Nanobody variants against a putative pterin-4-alpha-carbinolamine dehydratase

The target is a putative pterin-4-alpha-carbinolamine dehydratase from Gordoniaceae, possibly one domain of it: MAPSPRKPVTAADASTRLSDPWRVIGNSVRAGYNTQSMARGVRFLHRIAQEAEIADHHPDIDLRYGTIHLTISTHSSHRITEADVGLANLIAQIARELELEPLSIPETRFDVAIDALDIDRIRPFWLAVLGYTQLDGEARELAAADLVDPAGRLPAIWFQQMDSERSQRNRIHIDLWIPHDEVDARLQAARDAGGTLVSDEFAPSWWVLADAEGNEVCLCTWQERADKGFIGA

The starting binder is a nanobody of 118 residues: EVQLLESGGGEVQPGGSLRLSCAASGFTLSYFPMHWYRQAPGKQREWVSTIYQGGITIYAESVKGRFTISRDNAKNTLYLQMSSLRAEDTAVYYCARIQKGPHGATVWGQGTLVTVKP

Folding the sequences together gives this model.
Amino acid sequence: MAPSPRKPVTAADASTRLSDPWRVIGNSVRAGYNTQSMARGVRFLHRIAQEAEIADHHPDIDLRYGTIHLTISTHSSHRITEADVGLANLIAQIARELELEPLSIPETRFDVAIDALDIDRIRPFWLAVLGYTQLDGEARELAAADLVDPAGRLPAIWFQQMDSERSQRNRIHIDLWIPHDEVDARLQAARDAGGTLVSDEFAPSWWVLADAEGNEVCLCTWQERADKGFIGA
Amino acid sequence: EVQLLESGGGEVQPGGSLRLSCAASGFTLSYFPMHWYRQAPGKQREWVSTIYQGGITIYAESVKGRFTISRDNAKNTLYLQMSSLRAEDTAVYYCARIQKGPHGATVWGQGTLVTVKP
Repeated sequence: MAPSPRKPVTAADASTRLSDPWRVIGNSVRAGYNTQSMARGVRFLHRIAQEAEIADHHPDIDLRYGTIHLTISTHSSHRITEADVGLANLIAQIARELELEPLSIPETRFDVAIDALDIDRIRPFWLAVLGYTQLDGEARELAAADLVDPAGRLPAIWFQQMDSERSQRNRIHIDLWIPHDEVDARLQAARDAGGTLVSDEFAPSWWVLADAEGNEVCLCTWQERADKGFIGA
Repeated sequence: EVQLLESGGGEVQPGGSLRLSCAASGFTLSYFPMHWYRQAPGKQREWVSTIYQGGITIYAESVKGRFTISRDNAKNTLYLQMSSLRAEDTAVYYCARIQKGPHGATVWGQGTLVTVKP
């Protein structure tokens, strides 16, 4: 008996059930394929569209010359659902039937965090400048986002509360969501390139890295967030 | 100076109740997600419960239905009401304000010991 398509699935359960190369990235699942040509990419899209219409659940699709990038999410709940996992696995099966190879480059999500003393005071400015829409309440927490692009194409904004003014200039950092199995390689590459690991206190949910001048980035995965009291993915 | 001070720990019989307090100073507690963690002897620190700025609360499965997290904004104090205590709940309990970068934003309390006697 199949569960309801919109029934939530935990990130851990989704990660176990997803066929390669699909990965949990925040509250979505993503994959990329080498299509070698636009024509093969269109054939893949045609097959995907057939299954998406049957399932009444649809991916975001970025078709390029020779590559395709796919994102599946459930916008109404901001949670990974049975429909997300089910469609991802159907697409993985289609890709195997068409003999498409997964991309070697991992799928990621790039968000911007803004530290603020008074979030309510600065939010209208960012809404006006970016033309974004605001998330509130549980949606804000589940999506890990305060402001989102209504077109679904540009990075989300997350406001992080500061307690006091600080002398350093940086109020903005990047949250980079990566596949859980990419972390070790990415940490090593960052250290080899002159970066430092500032904190692993909340690994494997996130790591804080800095460049040689102290500009920070957070590498984020789905791992252990529920176990640490962080809602969402 | 940002500080968190836990209190209210002690010895209790199985099935008993305790209320832990965490007094925050140097920041406004209600502006941040606030957490309780615990560490039993010989074990890693583990998450217990979280209250978000908007009042959403979540609990580790092992304590759900027995523990209630709350706060009093006027007193700038976080609480953990523990009931139906078991031997497995014996631990040092910590409150925490956890934030991703910039580095150094996370604050831990000193901890308060809860002992559930056999």

The site on the target takes in a helix around Glu141, strands bearing Gln160, Trp206 and Glu216, loops carrying Asp163 and Phe202, and a tail segment from Lys228 to Ile231. Numbering runs sequentially along each chain and follows no antibody scheme. All structures and outcomes here are computed predictions, not assay results. Each round modifies the template, meaning the best design so far.

Round one makes the replacement G54S in the binder's CDR2 loop, where Gly54 has no lasting contact with the target. The variant is predicted to associate about as readily as the template, which stays as it is. Ser54 rests against the target's Gly137 and hydrogen bonds to Glu141 through both backbone and side chain, yet these contacts bring no evident advantage.

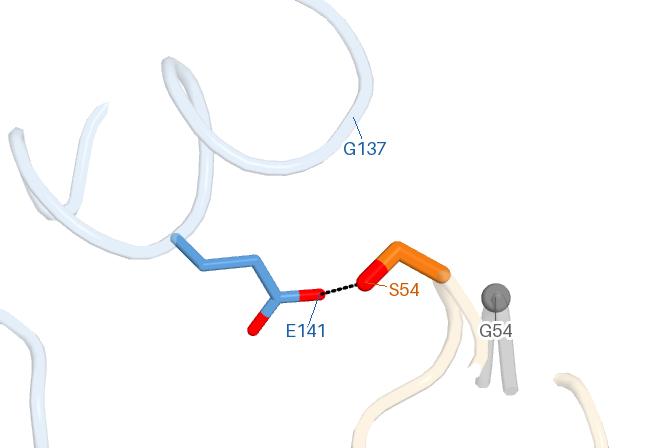
G54S, with the old residue in gray, the new one in orange and the target's Gly137 and Glu141 in blue. Each close-up shows one of several predicted models, with close polar atoms joined by dashes; only those that persist from model to model count as bonds in the text.

Round two tries K100R in CDR3. Lys100 forms a salt bridge with the target's Asp175, lies against Trp206 and Cys218, and bonds to Gln160 through its backbone, with the like charge of Arg225 nearby. Set against the template, the variant is a weaker predicted binder and is dropped. No reliable bound structure emerges, so contacts cannot explain the loss.

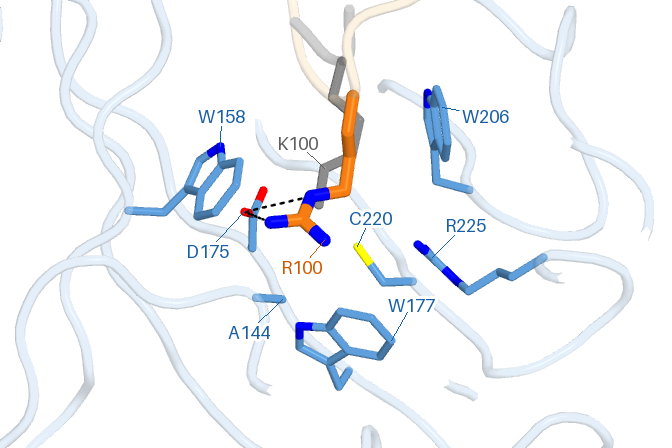
K100R among the target's Trp158, Asp175, Trp206 and Arg225.

Round three applies K100R+G101S. Lys100 has the contacts just described, while Gly101 only grazes the target's Gln160, His173, Val208, Glu216 and Cys218. With both replacements, binding is predicted to go up, and the pair enters the template. Arg100 keeps the salt bridge and lies against the target's Trp158 and Trp206. Ser101 meets His173 and hydrogen bonds to Glu216 and, through its backbone, Gln160. Since arginine alone fares worse, the serine probably makes the difference by engaging a surface that glycine leaves unused.

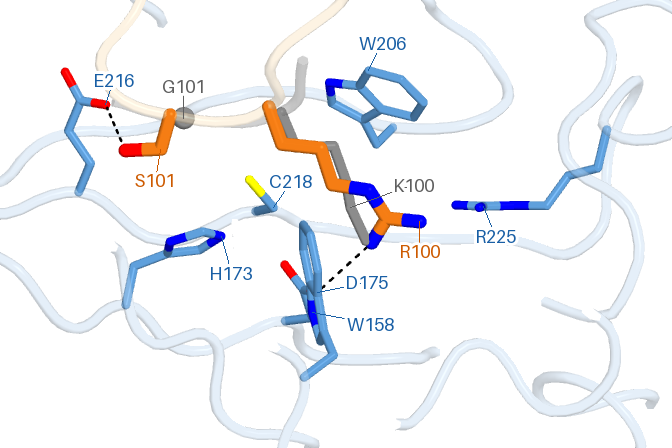
K100R+G101S beside the target's Trp158, His173, Asp175, Trp206 and Glu216.

Round four combines Y31W+F32Y+R97S. In CDR1, Tyr31 touches the target's Gln161 and Phe32 spans Gln161, Met162 and Asp163, while Arg97 of CDR3 forms a salt bridge with Asp163. The variant is expected to bind far less tightly than the template and is discarded. Its placement on the target is uncertain. Losing the charge pair and enlarging both aromatic side chains could each hurt, but their effects cannot be separated here.

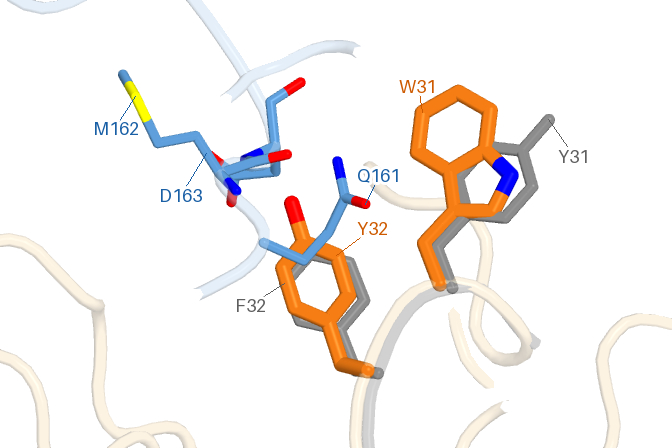
Y31W and F32Y laid onto the earlier design's pose, near the target's Gln161, Met162 and Asp163.

Round five makes Y52G in CDR2. Tyr52 leans on the target's Glu141 and hydrogen bonds to the backbone of Gly229. The variant is predicted to associate more readily and becomes the template. Gly52 itself scarcely reaches the target, but its neighbors gain hydrogen bonds: the binder's Thr50 now engages the Gly229 backbone, and the backbones of Gln53 and Gly54 engage Glu141. Removing the ring seems to let the loop settle closer.

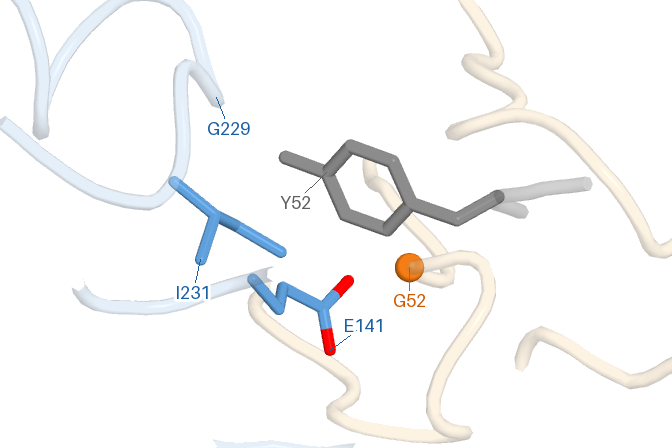
Y52G near the target's Glu141, Gly229 and Ile231.

Round six tests Y31L+Q53P+I58Y. In this template Tyr31 has no consistent contact, Gln53 bonds through its backbone to the target's Glu141, and Ile58 rests on Gly229 and Ile231. The variant is a much weaker predicted binder and is set aside. Leu31 touches the target's Gln161, and Tyr58 bonds to Glu141 while staying against Ile231. Pro53 loses contact, however, and the hydrogen bonds from the binder's Thr50 and Gly54 disappear. Proline lacks a backbone NH and restricts loop shape, making it a plausible cause, though it is not tested alone.

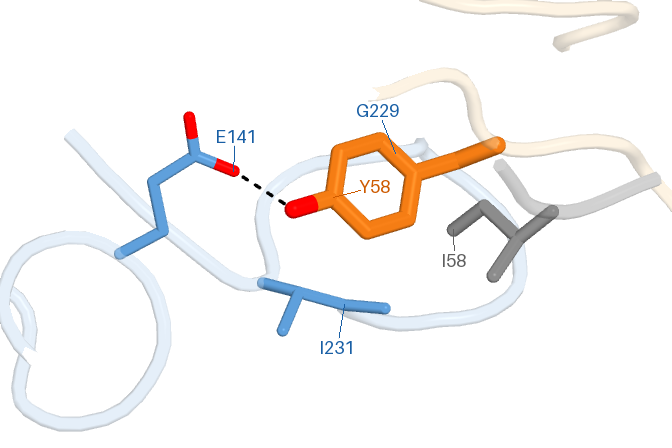
I58Y with the target's Glu141, Gly229 and Ile231.

Round seven returns to G54S, now that Gly54 has a backbone hydrogen bond to the target's Glu141. With this replacement, predicted binding goes up, and serine joins the template. Ser54 retains that bond, engages Glu141 with its hydroxyl too, and nestles against both Glu138 and Glu141. The same replacement is neutral in round one, so context matters. The removal of nearby Tyr52 is the likeliest reason, although CDR3 has also changed.

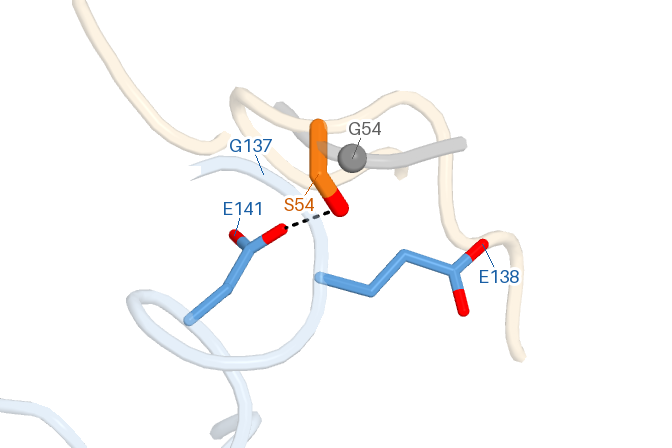
G54S beside the target's Gly137, Glu138 and Glu141.

Round eight tries I98Y in CDR3, where Ile98 sits among the target's Phe202, Trp206 and Phe230. The variant is expected to bind less tightly, so isoleucine stays. Tyr98 keeps both phenylalanines and bonds to the backbone of the target's Lys228, but leaves Trp206. The binder's Tyr37 loses its own bond to Lys228, and His35 parts from Phe230. The longer side chain appears to disturb neighbors that already fit.

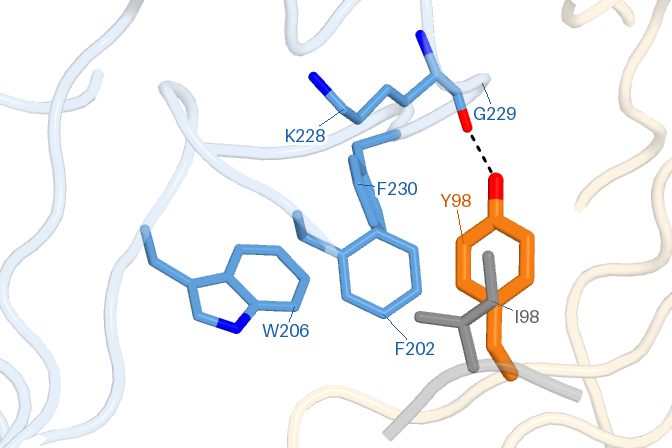
I98Y among the target's Phe202, Trp206, Lys228 and Phe230.

Round nine makes T50Y in CDR2. Thr50 hydrogen bonds to the backbone of the target's Gly229 and touches Ile231. With tyrosine here, binding is predicted to fall sharply, and the template is unchanged. Tyr50 still reaches Ile231, but the hydrogen bond is gone, and the binder's Ser54, Ile56 and Ile58 lose some of their packing. The ring probably wedges the loop away from the target.

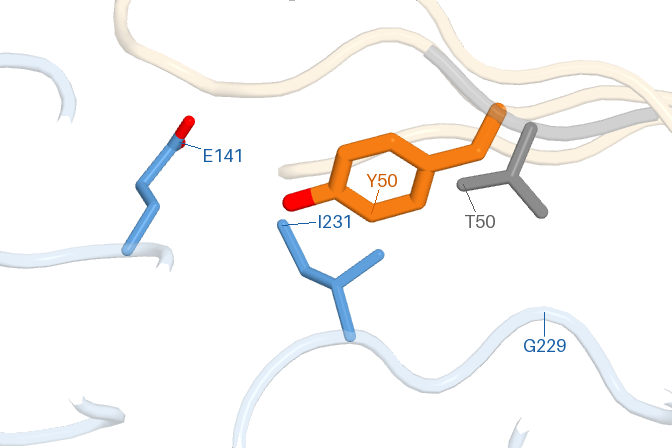
T50Y near the target's Glu141, Gly229 and Ile231.

Round ten applies R97I to the arginine that pairs with the target's Asp163. The variant is predicted to associate less readily and is not kept. Ile97 finds no stable partner, and although the binder's Phe32 now touches Asp163, its Thr106 leaves the target's Phe202. The missing salt bridge is the likely cost, since a hydrocarbon side chain cannot complement a carboxylate.

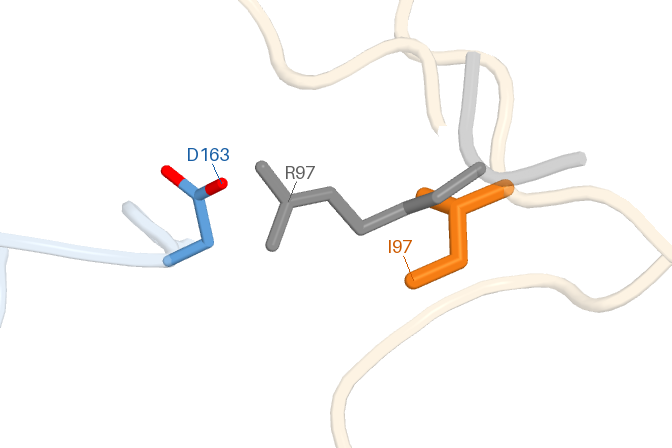
R97I opposite the target's Asp163.

Round eleven combines F32R+R100A+S101M. Phe32 touches the target's Gln161. Arg100 pairs with Asp175 and lies against Trp158 and Trp206, near Arg225, while Ser101 bonds to Gln160 and Glu216. Set against the template, the variant is a stronger predicted binder, and all three replacements carry forward. Arg32 only brushes the target's Gln160, and Ala100 keeps Trp206. Met101 preserves the backbone bond to Gln160 and stretches across His173, Val208, Glu216 and Cys218. Filling that patch and removing the repulsion from Arg225 may outweigh the lost salt bridge, but no single replacement can take the credit.

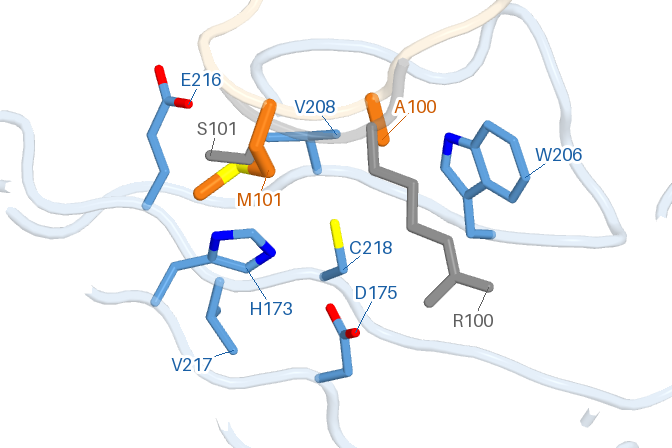
R100A and S101M with the target's His173, Asp175, Trp206, Val208, Glu216 and Cys218.

Round twelve tests I56N in CDR2. Ile56 lies against the target's Glu138, Leu142 and Ile231. With asparagine in its place, predicted binding drops steeply, so isoleucine remains. Asn56 holds on to Glu138 alone, and over in CDR3, His103 loses packing and a hydrogen bond with the target's Glu216. A polar amide is presumably a poor match for Leu142 and Ile231, where isoleucine bridges the target's helix and tail.

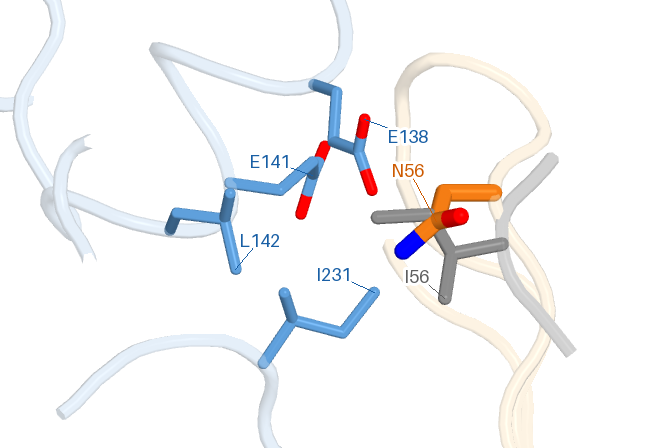
I56N among the target's Glu138, Glu141, Leu142 and Ile231.

Round thirteen makes Q99T in CDR3, where Gln99 rests on the target's Gln160. The variant is expected to bind less tightly than the template and is dropped. Thr99 hardly meets Gln160, and the binder's Trp108 loses contact with the target's Phe202. The shorter, branched side chain may lack the reach this position needs.

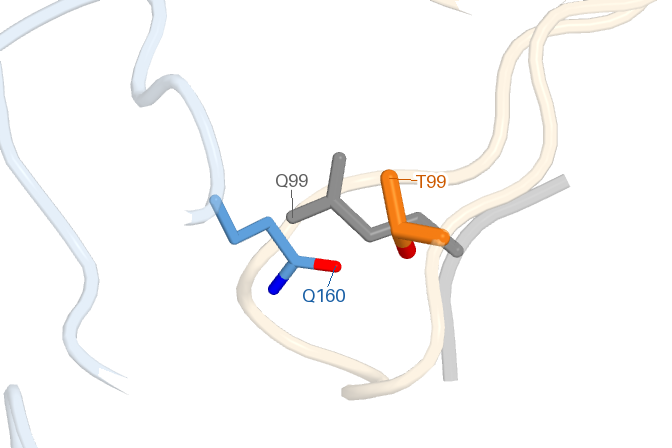
Q99T beside the target's Gln160.

Round fourteen applies G52F+M101S+H103I. Gly52 skims the target's Glu141 and Ile231, Met101 covers the patch around Val208, and His103 touches Val198 and hydrogen bonds to Glu216. The variant is predicted to associate far less readily, and the template stands. Phe52 presses on the target's Glu141 and Ile231 while the binder's Ser54 and Ile56 lose packing against the helix. Ser101 bonds to the target's Glu216 but gives up Val208 and Cys218. Ile103 touches Val198 and Ser199 and holds Glu216 only through its backbone. Crowding in CDR2 and a looser fit in CDR3 may both contribute.

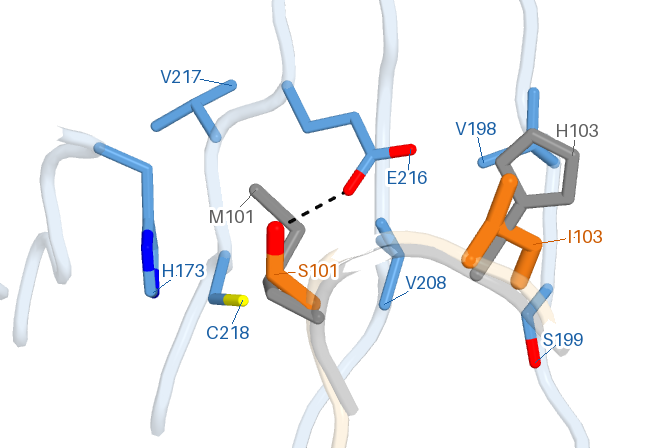
M101S and H103I near the target's His173, Val198, Ser199, Val208, Glu216 and Cys218.

The best design overall comes from round eleven. It differs from the start by F32R+Y52G+G54S+K100A+G101M and is predicted to bind far better, with a confidently modelled interface.

Its sequence is: EVQLLESGGGEVQPGGSLRLSCAASGFTLSYRPMHWYRQAPGKQREWVSTIGQSGITIYAESVKGRFTISRDNAKNTLYLQMSSLRAEDTAVYYCARIQAMPHGATVWGQGTLVTVKP

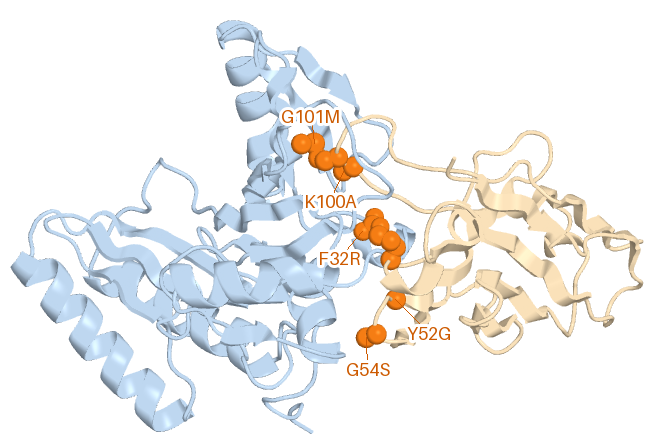
The final complex, with the target in pale blue, the binder in pale orange and the side chains that differ from the start as orange spheres.

Against this target, the predictions favor a CDR2 that lies close to the helix and tail. That means small residues at binder positions 50, 52 and 54, with Thr50 and Ser54 supplying hydrogen bonds, and a hydrophobic Ile56 spanning the target's Leu142 and Ile231. The binder's His35, Tyr37, Trp47 and Ile58 also line the tail, though none is varied alone.

In CDR3, they favor a positive charge at 97 facing the target's Asp163, a compact hydrophobic residue at 98 among the aromatic rings, and glutamine over threonine at 99. Less certainly, because the evidence comes from combined replacements, they favor a small residue at 100 beside a long nonpolar one at 101, and a side chain at 103 that can hydrogen bond to the target's Glu216. The choices to avoid in the binder are aromatic rings at 50, 52 and 98, a polar residue at 56, loss of the charge at 97 and, probably, proline at 53.